# A nanobody against the helical face of an HTH domain

The site on this HTH domain-containing protein from Enterobacterales poses a problem of mixed chemistry. Its helices expose nonpolar side chains among acidic and basic ones, so a binder must cover the former while accommodating the latter. All structures and binding effects described here come from computational prediction, with no laboratory measurement behind them.

Target sequence: MASRRKSELEQMVIEVLKRSKEPLSLLKITEKIIEVAPSLLRGATPSNSLYSIIYKREKRREADGDAAVFLRLNKGRLVYYTLADKKK

Starting nanobody: QVQLVESGGGVVQAGGSLRLSCAASGSSFDIIFAAWYRQAPGNVRRLVAAIMISKNLPNYEDSVRGRFTISRDNAENTVSLQMNSLKPEDTAIYYCNVVYSDEGTGELDSSWGQGTQVTVSS

Modelled complex:
Amino acid sequence: MASRRKSELEQMVIEVLKRSKEPLSLLKITEKIIEVAPSLLRGATPSNSLYSIIYKREKRREADGDAAVFLRLNKGRLVYYTLADKKK
Amino acid sequence: QVQLVESGGGVVQAGGSLRLSCAASGSSFDIIFAAWYRQAPGNVRRLVAAIMISKNLPNYEDSVRGRFTISRDNAENTVSLQMNSLKPEDTAIYYCNVVYSDEGTGELDSSWGQGTQVTVSS
Repeated sequence: MASRRKSELEQMVIEVLKRSKEPLSLLKITEKIIEVAPSLLRGATPSNSLYSIIYKREKRREADGDAAVFLRLNKGRLVYYTLADKKK
Repeated sequence: QVQLVESGGGVVQAGGSLRLSCAASGSSFDIIFAAWYRQAPGNVRRLVAAIMISKNLPNYEDSVRGRFTISRDNAENTVSLQMNSLKPEDTAIYYCNVVYSDEGTGELDSSWGQGTQVTVSS
């Protein structure tokens, strides 16, 4: 039940990143999703919810031997995301 | 800019049915996600049903699950909400929301309809 909403949220993250010319911070991804599809991000801490979903689903894929969907890039203390398949 | 035209609202007796439609028009766009919201007087607008188009995965508020069905028709630019077994509690203004990819700008954007009133009398 709850996982269907999380699957929709992850797919929206993919759609945002697919259309971005550059990697995006979690905050920017969160802002875009709230702008276009607020129903997917509920609660007081939407950025934390997004991080948790990305982290847990990547960990599940790793445990299952599946390919990663996201690529994390570090620039100093800042973290950015893009798609692992590099379809820019 | 994608424009949405909502239709199908009205007054119906409890236990009755209504079908809402949301027709999207514009130049060169792809619908990614669609949702129906409702707002009763004095309340915030709340999600009723949503569908992620690429996954064909509908999702529903608990109070409407089993009674309402969100769907996309074969024309691909119309999203519908079939509402069965209507209750007075379903009385609200219903709004369509669509998230789309604009082929001209390459950006995700969204549009809202102006709302259609549904009134369920006991």

Residues are numbered sequentially along each chain, without an antibody numbering scheme. Mutations are always in the binder, and each design is compared with the reference, the best design so far.

## CDR3 and the surface around target Val36

Phenylalanine in place of Asn97, with isoleucine in place of Val99, is predicted to weaken binding greatly. In the reference, Val99 rests against target Val36 and Ala37, while Asn97 only grazes Val36. The mutant cannot be placed reliably on the target. Crowding is plausible, since both side chains grow.

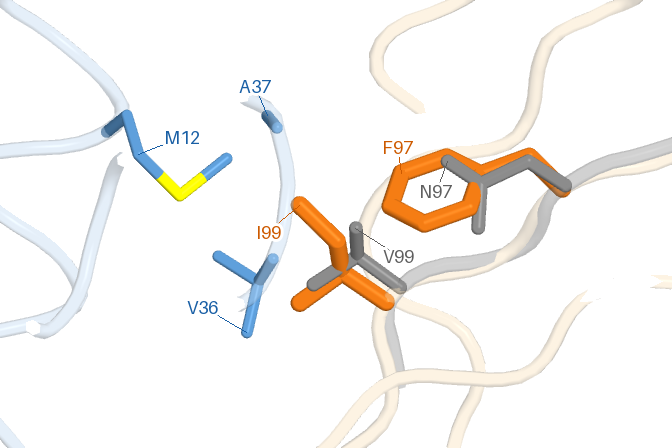
Phe97 and Ile99 near target Met12, Val36 and Ala37, with old side chains gray, new ones orange and target residues blue. In every panel, a dashed line is a polar contact in that particular model; some don't hold up in repeat predictions, and the text doesn't count them.

With tryptophan in place of Val99 and histidine in place of Ser110, predicted affinity is much lower. Both original residues lie against target Val36, where rings may not fit, although the mutant's binding mode is too uncertain to show a clash.

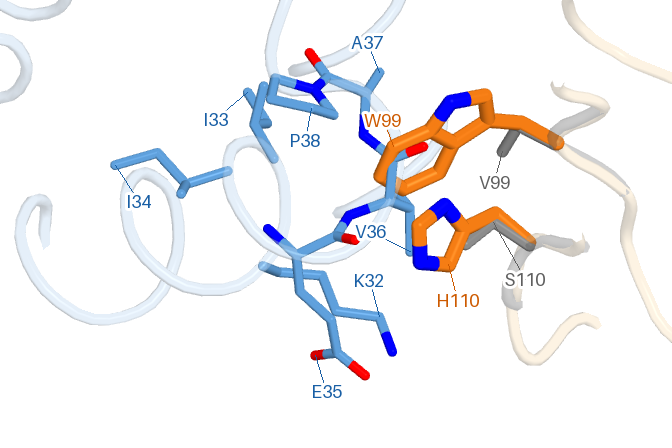
Trp99 and His110, overlaid on the reference pose, near target Lys32 through Pro38.

Asparagine in place of Leu108, with isoleucine in place of Asp109, gives a far poorer predicted binder. Leu108 covers target Val16 and Arg19, and its backbone hydrogen-bonds to target Lys32. Asp109 sits unfavorably near target Glu35. No dependable complex emerges, perhaps because losing nonpolar cover outweighs removing the repulsion.

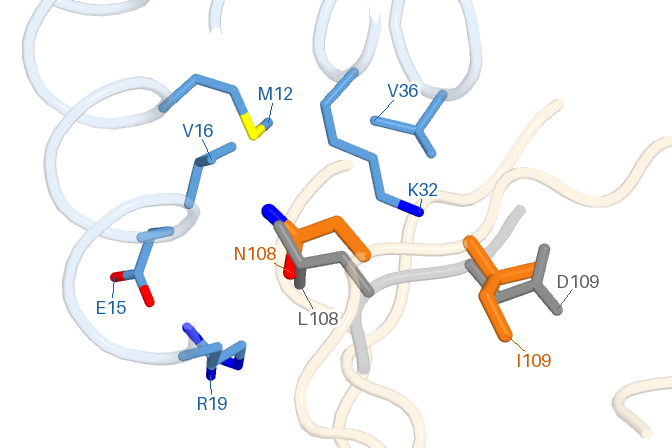
Asn108 and Ile109, overlaid on the reference pose, near target Val16, Arg19, Lys32 and Val36.

The modelled interface deteriorates sharply with leucine in place of Val99 and threonine in place of Ser110. These modest enlargements beside target Val36 also leave the binding mode unresolved. Space may be tight, though neither mutation can be blamed individually.

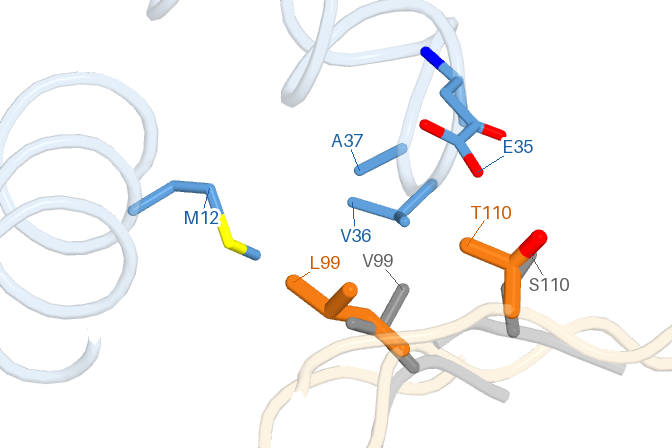
Leu99 and Thr110, overlaid on the reference pose, near target Met12, Glu35, Val36 and Ala37.

Tryptophan in place of Asn97 has a strongly negative predicted effect by itself. The asparagine's faint contact with target Val36 gives way to an uncertain complex. Together with the phenylalanine design, this suggests that the position lacks room for an aromatic ring.

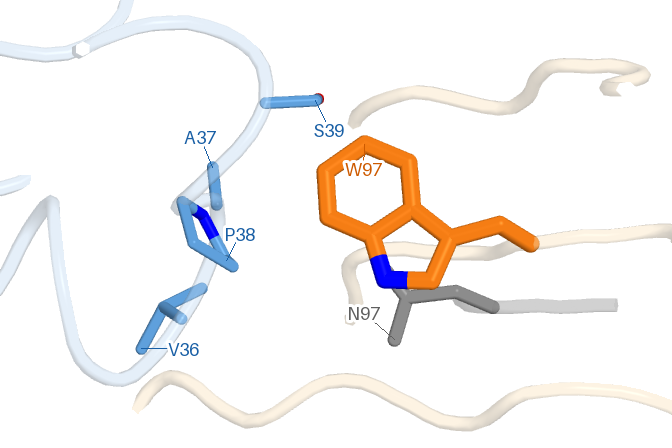
Trp97 near target Val36, Ala37, Pro38 and Ser39.

Serine in place of Gly106 leaves predicted affinity essentially unchanged. Either residue merely brushes target Arg19. Elsewhere, binder Val99 gains contact with target Met12, binder Phe33 loses target Ala37, and binder Arg65 approaches the like-charged target Arg4. The serine is not retained.

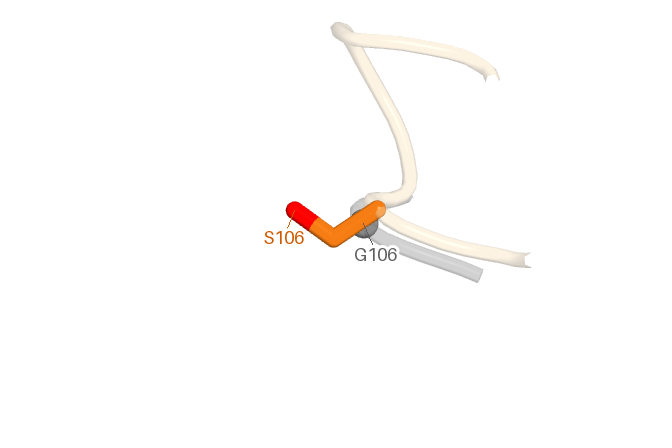
Serine in place of Gly106, with no target residue close enough to be drawn.

Lysine in place of Ser101, with aspartate in place of Ser110, is predicted to weaken binding severely. Ser101 hydrogen-bonds to target Arg19, and Ser110 touches target Val36. The new arrangement is uncertain, but lysine would face another positive charge, and aspartate would lie by a nonpolar surface near target Glu35.

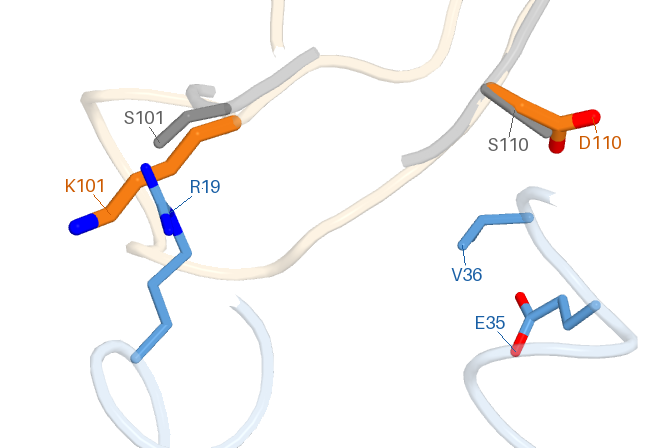
Lys101 and Asp110, overlaid on the reference pose, near target Arg19, Glu35 and Val36.

## CDR2 and the target's first helix

Predicted affinity is far lower with arginine in place of Met52 and glutamate in place of Leu57. Met52 lies across target Glu8, Gln11 and Met12, while Leu57 skims target Arg4 and Glu8. Although opposite charges are available, no credible complex forms in the model. Replacing the methionine's nonpolar surface may be costly.

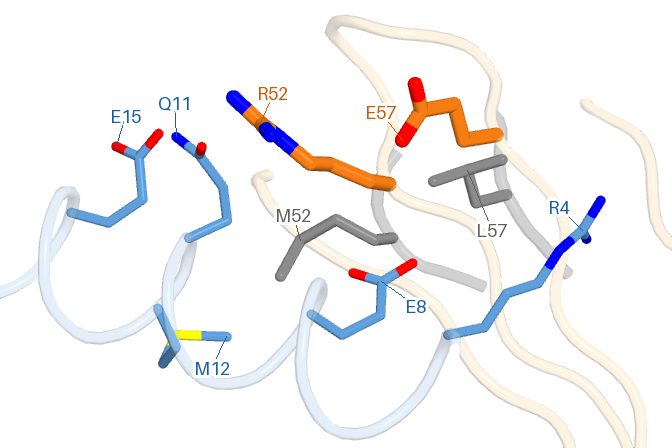
Arg52 and Glu57 near target Arg4, Glu8, Gln11, Met12 and Glu15.

Isoleucine in place of Asn59 makes no appreciable difference to predicted binding. Asparagine contacts target Arg4, and isoleucine adds target Arg5 and Glu8. Wider contact with these charged residues brings no evident gain, so Asn59 stays.

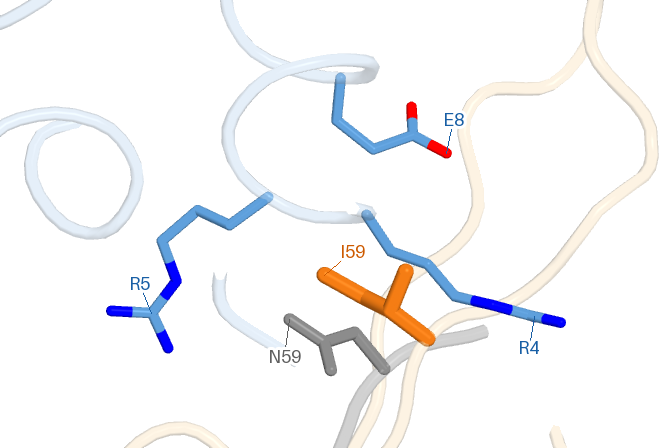
Ile59 near target Arg4, Arg5 and Glu8.

Threonine in place of Pro58, with arginine in place of Ser101 in CDR3, makes a much poorer predicted binder. Pro58 only skims target Arg4 and Glu8, whereas Ser101 hydrogen-bonds to target Arg19. The mutant has no trustworthy placement. Repulsion from Arg19 would fit both basic replacements at 101, but losing proline may also disturb CDR2.

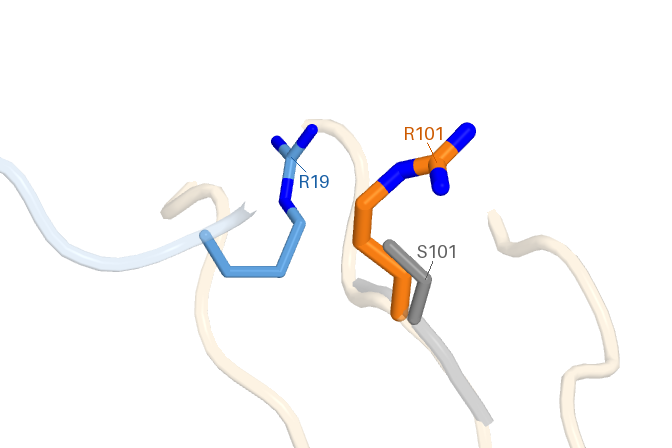
Arg101 near target Arg19.

## CDR3 and CDR1 beside target Arg19

With isoleucine in place of Leu108 and methionine in place of Asp109, the modelled interface improves. Ile108 keeps leucine's contacts and backbone hydrogen bond, and its packing extends to target Lys32 and Val36. Met109 hardly reaches Val36 but removes the negative charge near target Glu35. Binder Ile32 also gains target Met12, and binder Ser54 hydrogen-bonds to target Gln11. Both fuller packing and reduced repulsion may contribute, and the pair enters the reference.

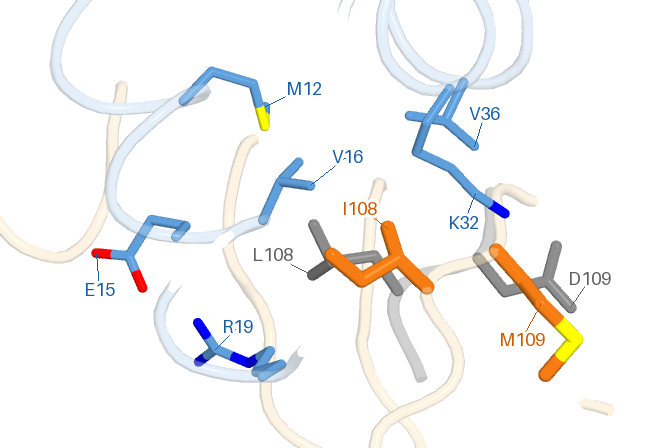
Ile108 and Met109 near target Met12, Val16, Arg19, Lys32 and Val36.

Leucine in place of Ile32 lowers predicted affinity. It still meets target Glu15 and Arg19 but loses target Met12, and binder Ser54 loses its hydrogen bond to Glu15. These isomers differ only in branching, so shape appears to matter here.

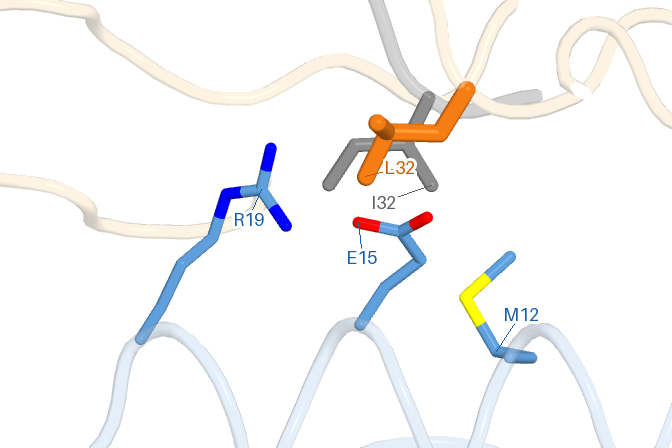
Leu32 near target Met12, Glu15 and Arg19.

## The surface around target Glu8 and Gln11

Arginine in place of Ala50 is predicted to strengthen binding greatly. Alanine scarcely reaches target Glu8. Arginine forms a salt bridge with it, hydrogen-bonds to target Ser39 and lies against target Leu40. Binder Leu47 and Asn59 also engage target Met1. Its reach and complementary charge probably outweigh the packing lost by binder Ile32 and Phe33, and this design becomes the reference.

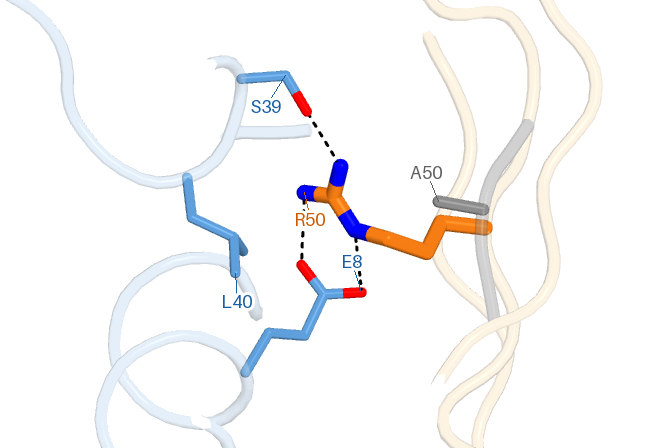
Arg50 near target Glu8, Ser39 and Leu40.

The predicted effect of leucine in place of Phe33, with glutamine in place of Lys55, is positive. Leu33 keeps target Met12 and trades target Glu8 for Leu40, a better match for a nonpolar side chain. Lys55 only grazes target Gln11, whereas Gln55 rests against it and hydrogen-bonds to target Ser7, including its backbone. Binder Ile32 and Met52 gain contact with Met12 as binder Val99 and Ile108 lose it. Both mutations carry forward, their contributions unseparated.

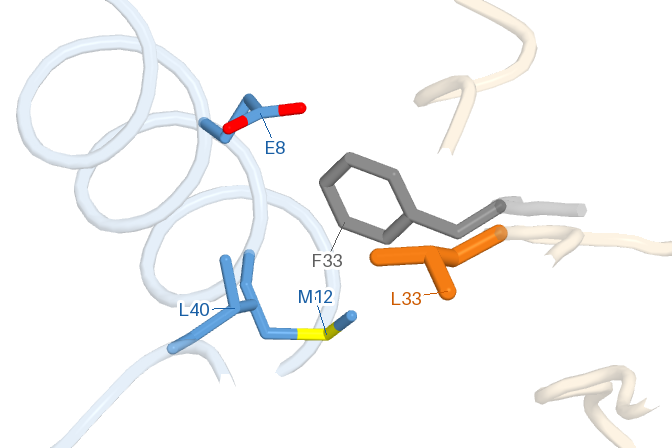
Leu33 near target Glu8, Met12 and Leu40.

Threonine in place of Ser54, with tryptophan in place of Ser110, yields a poorer predicted binder. Thr54 keeps serine's hydrogen bond to target Glu15 but loses the one to Gln11, and binder Gln55 releases the backbone of target Ser7. Trp110 adds target Glu35 to its Val36 contact, apparently without making up for the polar losses.

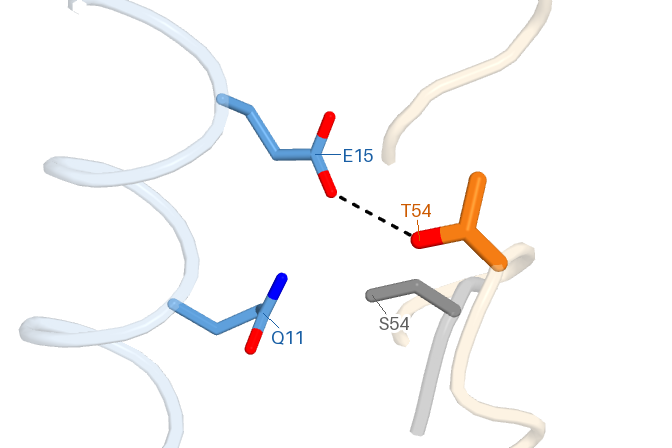
Thr54 near target Gln11 and Glu15.

The modelled interface deteriorates with tyrosine in place of Asn59. In the current reference, Asn59 touches target Met1 and Arg4 and hydrogen-bonds to target Glu8. Tyrosine keeps Met1 and Arg4 but loses Glu8, and binder Tyr37 loses its hydrogen bond to target Ser39. The small amide seems better suited to this spot.

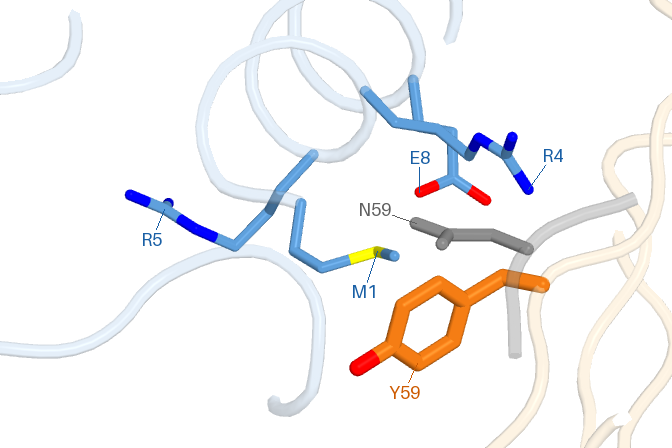
Tyr59 near target Met1, Arg4, Arg5 and Glu8.

Predicted affinity is lower with arginine in place of Pro58 and isoleucine in place of Asn59. Arg58 gains a backbone hydrogen bond to target Arg4, and binder Leu57 meets target Glu8. However, Ile59 loses target Met1 and the hydrogen bond to Glu8, while binder Gln55 lets go of target Ser7. Isoleucine, neutral earlier, may cost more now that Asn59 has a polar partner, though Arg58 could also be responsible.

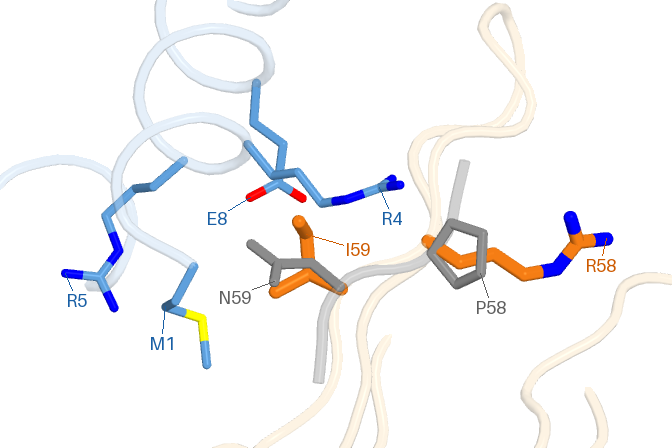
Arg58 and Ile59 near target Met1, Arg4, Arg5 and Glu8.

## The interface as a whole

The best design carries Leu33, Arg50, Gln55, Ile108 and Met109. It is a far better predicted binder than the starting nanobody, and its interface is modelled with confidence.

Final nanobody: QVQLVESGGGVVQAGGSLRLSCAASGSSFDIILAAWYRQAPGNVRRLVARIMISQNLPNYEDSVRGRFTISRDNAENTVSLQMNSLKPEDTAIYYCNVVYSDEGTGEIMSSWGQGTQVTVSS

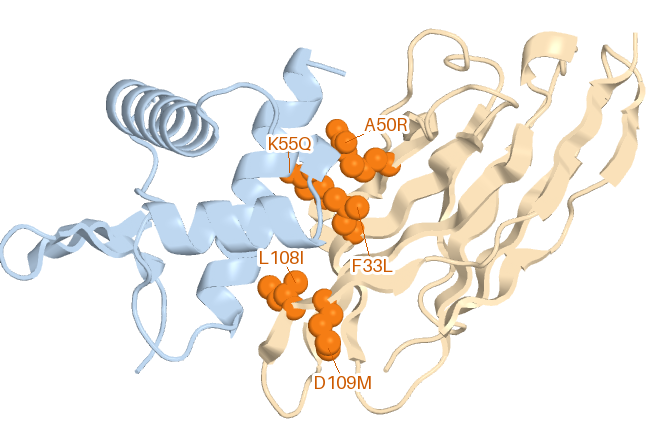
The final complex, with the target pale blue, the binder pale orange and side chains that differ from the start as orange spheres.

The predictions favor aliphatic side chains over the target's nonpolar patch: binder Ile32, Leu33 and Met52 around target Met12, Val99 against target Val36, and Ile108 across target Val16, Arg19 and Val36. Around the patch they favor matched polar partners. The clearest is Arg50, which pairs with target Glu8 and reaches Ser39. Binder Asn59, Gln55, Ser54, Tyr37 and Ser101 supply hydrogen bonds to target Glu8, Ser7, Gln11 and Glu15, Ser39, and Arg19, respectively.

They disfavor tryptophan at binder position 97, leucine at 32 and tyrosine at 59. On the less direct evidence of paired mutations, they also argue against added bulk at 99 and 110, positive charge at 52 or 101, a small polar residue at 108, and negative charge near target Glu35.